# Fitting a helical minibinder to a VOC domain

An exposed β-sheet that mixes greasy and charged side chains poses a chemical problem: a binder has to shield the nonpolar groups from water while leaving each charge either solvated or paired. The target here, a VOC domain-containing protein from Alphaproteobacteria, presents such a surface, bordered by loops.

Target sequence: MKLNHINLYSHDTDADRAMFEQYFGLRTLVVRGTKMVIMQDDDGLVLIVNHFENKLEGFGYPQQLDILHIGFIQKSRDAVDALYKRLSGDGWEAQAPRNAHGAWSFYFRAKGGYFIEVTTLTPVRSEEAYQKNQR

The starting design is a helical minibinder of 88 residues: GLEEILDRALQLNQKLTNEAEAAIKARLRSGEITKKEADDALDKLDYEFMRIVIGLIKYMGDANAKGEDLEAGYERVEAGVKEFMRNR

This is the structural model for those sequences.
Amino acid sequence: MKLNHINLYSHDTDADRAMFEQYFGLRTLVVRGTKMVIMQDDDGLVLIVNHFENKLEGFGYPQQLDILHIGFIQKSRDAVDALYKRLSGDGWEAQAPRNAHGAWSFYFRAKGGYFIEVTTLTPVRSEEAYQKNQR
Amino acid sequence: GLEEILDRALQLNQKLTNEAEAAIKARLRSGEITKKEADDALDKLDYEFMRIVIGLIKYMGDANAKGEDLEAGYERVEAGVKEFMRNR
Repeated sequence: MKLNHINLYSHDTDADRAMFEQYFGLRTLVVRGTKMVIMQDDDGLVLIVNHFENKLEGFGYPQQLDILHIGFIQKSRDAVDALYKRLSGDGWEAQAPRNAHGAWSFYFRAKGGYFIEVTTLTPVRSEEAYQKNQR
Repeated sequence: GLEEILDRALQLNQKLTNEAEAAIKARLRSGEITKKEADDALDKLDYEFMRIVIGLIKYMGDANAKGEDLEAGYERVEAGVKEFMRNR
């Protein structure tokens, strides 16, 4: 059994498509007007972003990133820093990467409304953090 | 290869979905159905479109990974999509 697809409501499917293509290398397979974009990552996961009518007018994603986000794992701290610099330089609002509980991570909000996490696969270890968590 | 054959299947599905959408809108304009009935039908159509695309990606990807004949797979897909759209 494998996670096959994720469907997200989006306030701006064209902006989300451009972001996923430009920064995360997703391939766009289908564009259906402004209603829906269907994309795929290198592992075959299908990501759908959709904006079906104003039936969800007033809908907002949680403002607390811990309630809902999607994450992209990077190979290294340098890769996380490089992506942060690209996004920041292109005008995205994001706090700089930081060490939080063993990972090097930053977050930003997609134009579609949900949070995106960019993080390392291997938790960052510091002697202080590692010693604190060992008992 | 897989990319070209999958794109053909996706384009067929989009064409048939566009035709179904136009038919729903025409029934609304003629008064055959209400606004709510049309909206419900369009929502169902959009959901069906998404499900068919997900299925096409998986079916053709699996067939390609097994080394199956992708043109024969497309012919089965074409028939299935047309039958599904006819019976909706």

All structures and outcomes here are computed rather than measured, with effects on binding inferred from models of the complex. Each round makes substitutions in the working design, the best so far, and is compared with it. Target residues are always labelled as such; all others belong to the binder.

## Helix 2 across the sheet and loop

Round 1. What does D46→E/I54→T/I57→R do to the contact face of helix 2?

Prediction: It is strongly disfavored by the calculation. In the starting design, D46 forms salt bridges with target R32 and K35, I54 rests on target H5 and I48, and I57 covers target L29 and V46. The variant cannot be placed reliably on the target. Putting polar groups over a largely nonpolar patch is a plausible cause, though the longer acid may contribute.

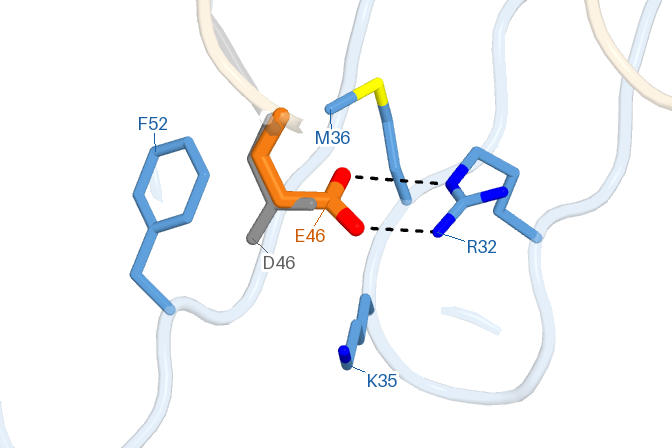
D46→E beside target R32, K35, M36 and F52, with the old side chain gray, the new one orange and target residues blue. Here and below, any dashes link polar atoms that lie close in one sampled model; the text follows the consensus of the predictions, so the two can differ.

Round 2. How does D43→F fare opposite the target loop?

Prediction: The calculation is indifferent, so D43 stays. The aspartate pairs with target K55 but also lies near the like charge of target E53. Phenylalanine instead lies against target F52 and K55, while D40 takes up a salt bridge to that lysine. The gains and losses appear to balance.

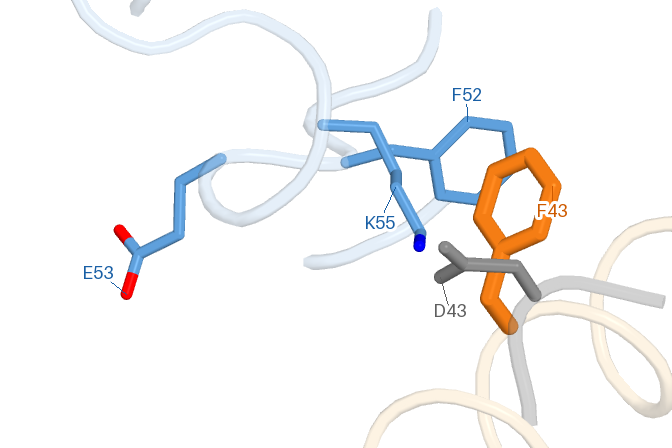
D43→F with target F52, E53 and K55.

Round 3. What follows from D43→N/D46→Q/F49→L, which turns two acids into amides and removes a ring?

Prediction: The calculation disfavors this set by a wide margin. Neither amide can form the salt bridges of the aspartates, and leucine offers less surface than F49, which spreads over target V30, R32 and M36. No trustworthy model of the complex emerges, so lost charge and lost packing both remain possible explanations.

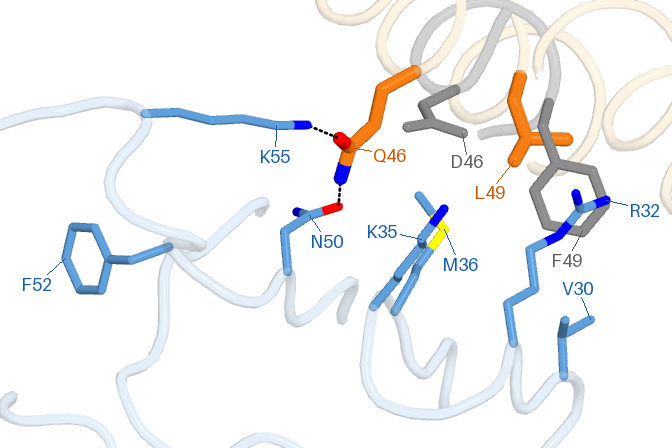
D46→Q and F49→L among target residues including V30, R32, K35, M36 and F52.

Round 4. Does adding a helix 1 substitution, in Q14→M/D43→F, change the picture?

Prediction: The pair is neither favored nor disfavored, and is not kept. Q14 only grazes target V30, V31 and R32, whereas methionine settles against the arginine. F43 again meets target F52 and K55. Evidently a closer contact need not improve a design.

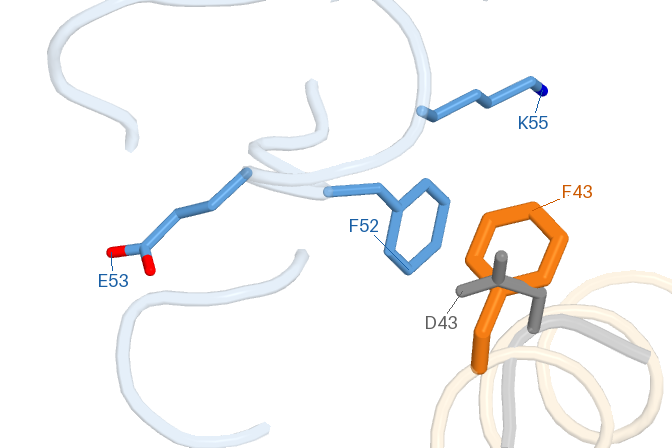
D43→F facing target F52, E53 and K55.

Round 5. How does helix 2 take D43→E/D46→P/I57→L?

Prediction: This variant is heavily disfavored. Its placement is too uncertain to show new contacts. Positions 43 and 57 keep their chemical class, but proline removes the charge that pairs with target R32 and K35 and tends to disrupt a helix. That makes it the likeliest culprit, although it is not tested alone.

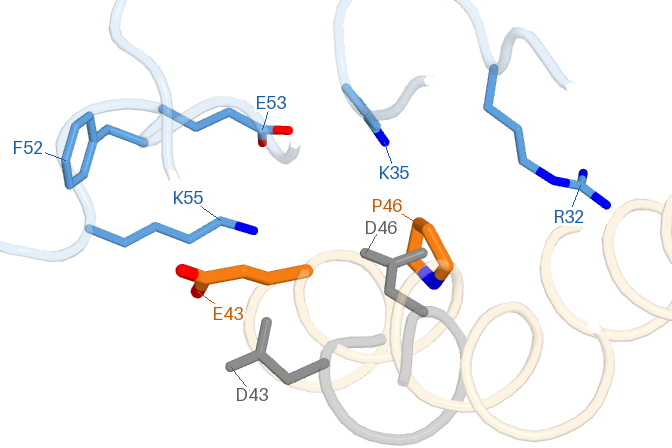
D46→P and D43→E near target R32, K35, F52, E53 and K55.

Round 6. What about D39→Y/I57→S, at widely separated points on helix 2?

Prediction: The calculation disfavors it. D39 has no lasting contact with the target, while I57 covers target L29 and V46. A small, polar serine would probably leave that patch poorly covered, but the variant has no dependable docked position in which to check this.

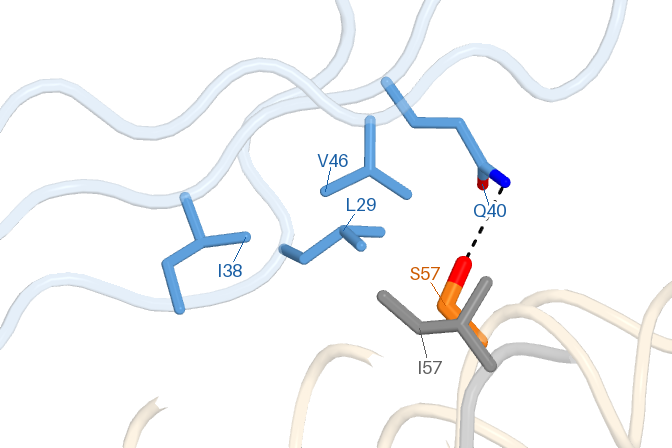
I57→S with target L29, I38, Q40 and V46.

## The flanks and middle of the contact face

Round 7. What happens when Q14→L/K58→F replaces polar side chains on helices 1 and 2?

Prediction: The pair is favored by the calculation and is carried forward. L14 rests on target V30 and R32, which glutamine only brushed. F58 reaches target N4 and V46, where lysine had no stable partner. T17 also comes against target R32, although L10 leaves target V30, M50 leaves target I48, and D43 loses its salt bridge. Broader nonpolar coverage seems to outweigh those losses, but the credit cannot be divided between the substitutions.

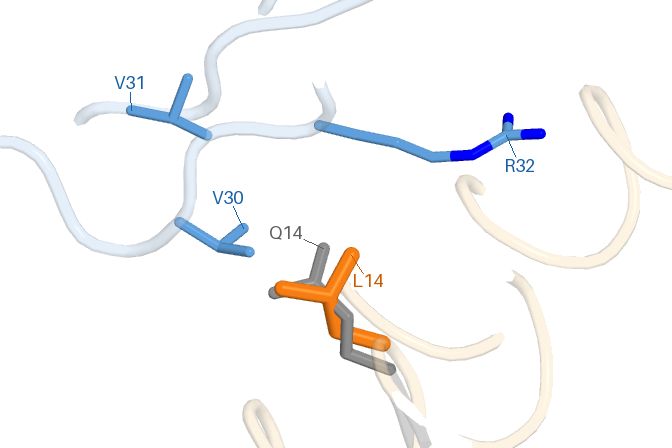
Q14→L beside target V30, V31 and R32.

Round 8. How does V53→S fare in the middle of the helix 2 face?

Prediction: Serine is favored and enters the working design. Valine sits on target V30 and I38, while serine merely skims the latter. The contacts do not explain why less packing is preferred here.

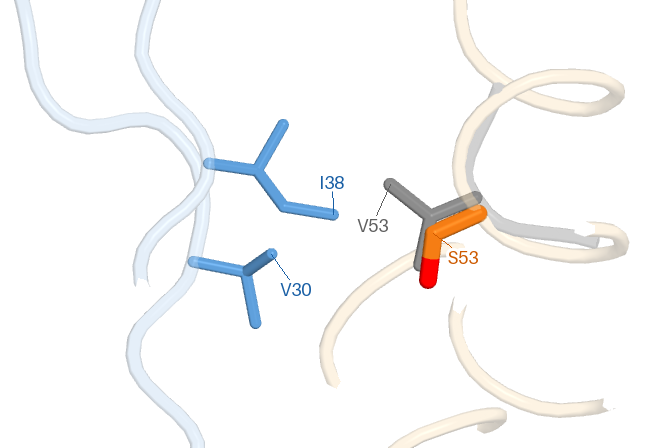
V53→S opposite target V30 and I38.

Round 9. What does L2→Y/D43→F/A63→L do in this setting?

Prediction: The calculation favors the combination, and all three are kept. D43, by now without its salt bridge, simply leans on target K55. F43 lies against target F52 and E53, and L10 regains target V30. Positions 2 and 63 make no sustained target contact before or after. Since D43→F was neutral earlier, the gain may reflect its changed surroundings or an indirect effect of the other substitutions.

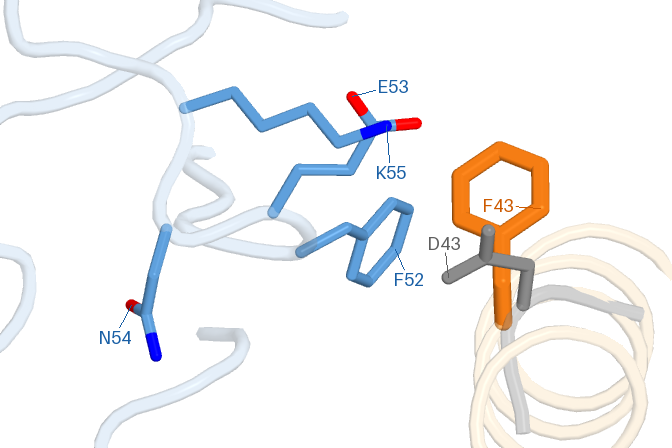
D43→F alongside target F52, E53, N54 and K55.

## Helices 1 and 2 over the strands

Round 10. Does E3→S matter, near the start of helix 1?

Prediction: The calculation has no real preference, and E3 remains. Glutamate makes only glancing contact with target R27, which serine gives up, while D40 gains a salt bridge to target K55. The contact at position 3 seems to contribute little.

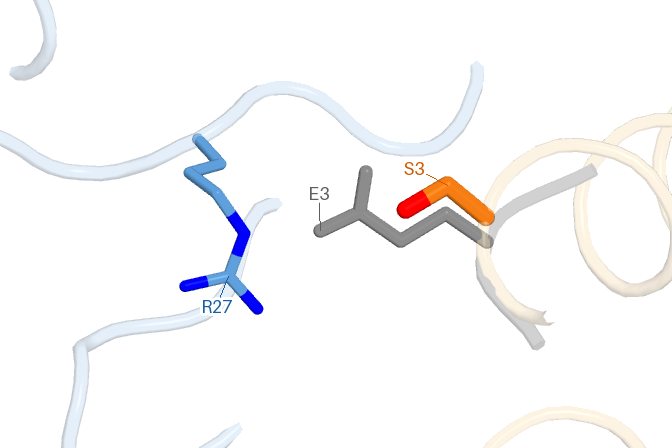
E3→S near target R27.

Round 11. What comes of enlarging two side chains with F49→W/V77→I?

Prediction: The result is disfavored. Tryptophan keeps the contacts of F49 with target V30, R32 and M36 and adds target I38, but I57 loses target V46. Position 77, on helix 3, makes no steady contact in either form. The larger ring may shift helix 2 enough to loosen packing farther along.

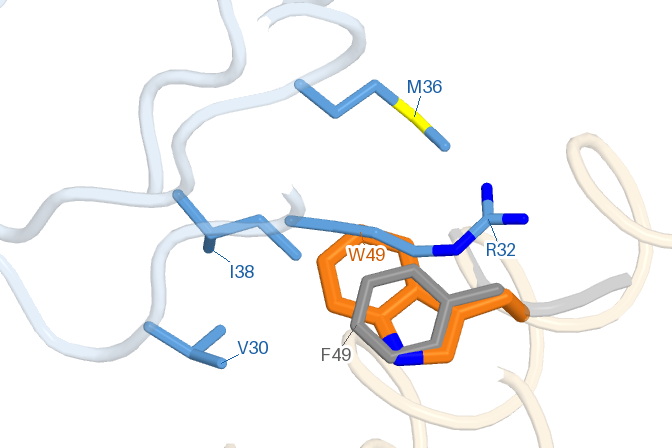
F49→W with target V30, R32, M36 and I38.

Round 12. How does I57→V, shorter by one carbon, compare?

Prediction: It comes out about level, so I57 is retained. Valine still meets target L29 but no longer reaches target V46, and L10 slips off target V30. A smaller nonpolar residue is therefore tolerated, which suggests that losing target V46 here does not by itself explain round 11.

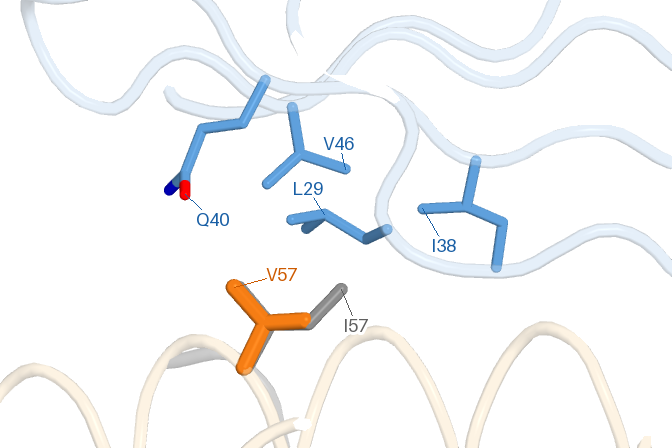
I57→V with target L29, I38, Q40 and V46.

Round 13. What is the effect of placing an acid on helix 1 with N18→E?

Prediction: It is neither favored nor disfavored, and N18 stays. Both side chains only brush target R32, and no salt bridge forms. Opposite charges need suitable geometry as well as proximity to pair.

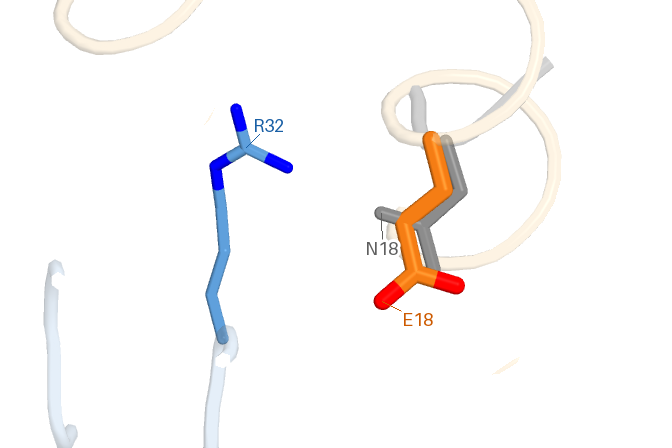
N18→E beside target R32.

Round 14. How does tryptophan fare in different company, as E3→P/F49→W/D62→E?

Prediction: The calculation disfavors this set. W49 again adds target I38 to the contacts of F49, while I57 loses target V46 and L14 loses target V30. Proline drops the faint contact of E3 with target R27, and position 62 has no regular partner either way. The echo of round 11 points toward the bulky ring, without isolating it.

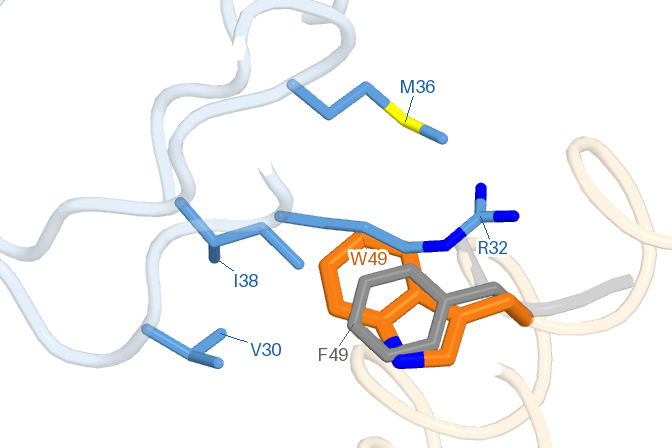
F49→W amid target V30, R32, M36 and I38.

Round 15. What does E3→S/L14→M/I54→L do across the two helices?

Prediction: Together they are disfavored. M14 keeps target R32 but gives up target V30. L54 adds target V46 to the isoleucine's partners, target H5 and I48, while I57 loses target V46 and M50 loses target N7. A new hydrogen bond from N18 to target R32 and a salt bridge from D40 to target K55 do not compensate. Because E3→S alone was neutral, side-chain shape at 14 or 54 is the likelier cause.

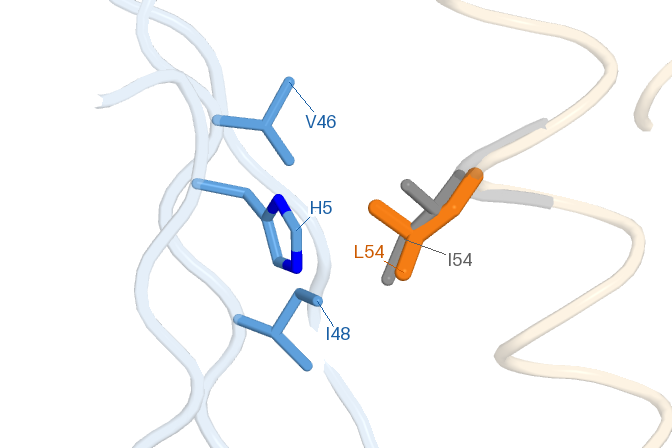
I54→L with target H5, V46 and I48.

Round 16. How do the β-branched side chains of D7→V/L10→I/L45→I fare?

Prediction: They are disfavored by the calculation. V7 loses the light touch of D7 on target L29, I10 keeps the leucine's contacts with target L29 and V30, and position 45 still grazes target R32. These small changes explain little. The cost may lie within the binder, since β-branched residues generally suit helices less well than leucine does.

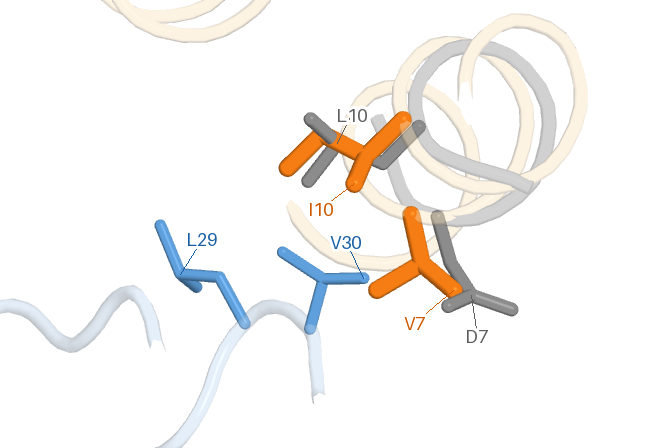
L10→I and D7→V near target L29 and V30.

Round 17. What happens with Q11→F/I54→R, a ring on helix 1 and a charge on helix 2?

Prediction: The calculation strongly disfavors the pair. F11 loses even the slight contact of Q11 with target V30. R54 keeps target H5 but not target I48, and both L10 and L14 come away from target V30. A long, charged side chain probably fits poorly where isoleucine sat, although F11 may share the blame.

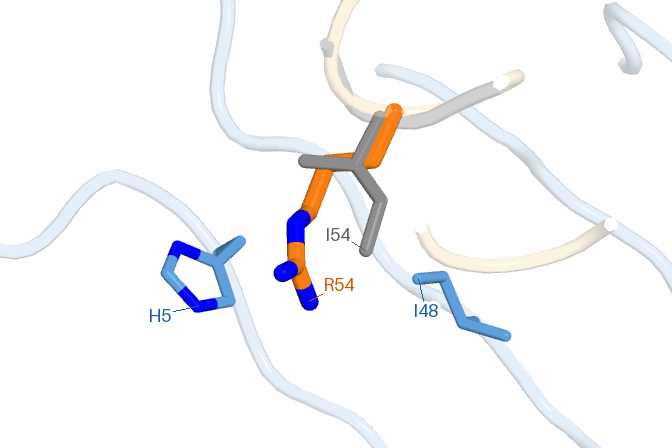
I54→R opposite target H5 and I48.

## The interface as a whole

The best design overall is the one from round 9, which the calculation strongly favors over the start. It carries L2→Y/Q14→L/D43→F/V53→S/K58→F/A63→L.

Final sequence: GYEEILDRALQLNLKLTNEAEAAIKARLRSGEITKKEADDALFKLDYEFMRISIGLIFYMGDLNAKGEDLEAGYERVEAGVKEFMRNR

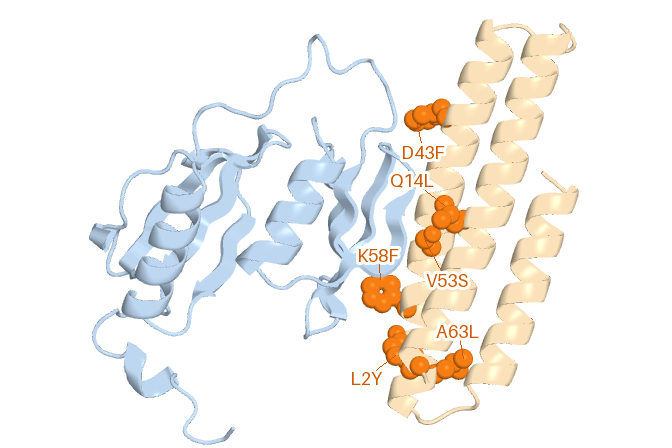
The final complex, with the target pale blue, the binder pale orange and side chains that differ from the start shown as orange spheres.

The predictions favor broad nonpolar coverage of the target's strands. On helix 1, L10 and L14 cover the area around target V30. On helix 2, F49 and M50 meet target M36, I54 sits on target H5 and I48, and I57 and F58 share target V46. At the charged edge, the acids E21 and D46 pair with target R32 and K35, and T17 leans on the same arginine. Phenylalanine at 43 is compatible with the loop around target F52, though it shows no benefit alone. At 53, the small, polar serine is preferred to valine.

Predicted binding suffers in variants that replace D46, put polar or charged residues at 54 or 57, or change F49 to leucine or tryptophan, though each of these comes with other substitutions. The predictions thus favor keeping acids opposite the target's basic pair, phenylalanine at 49, isoleucine at 54, and isoleucine or valine at 57, with nonpolar side chains at 14 and 58 to widen the contact.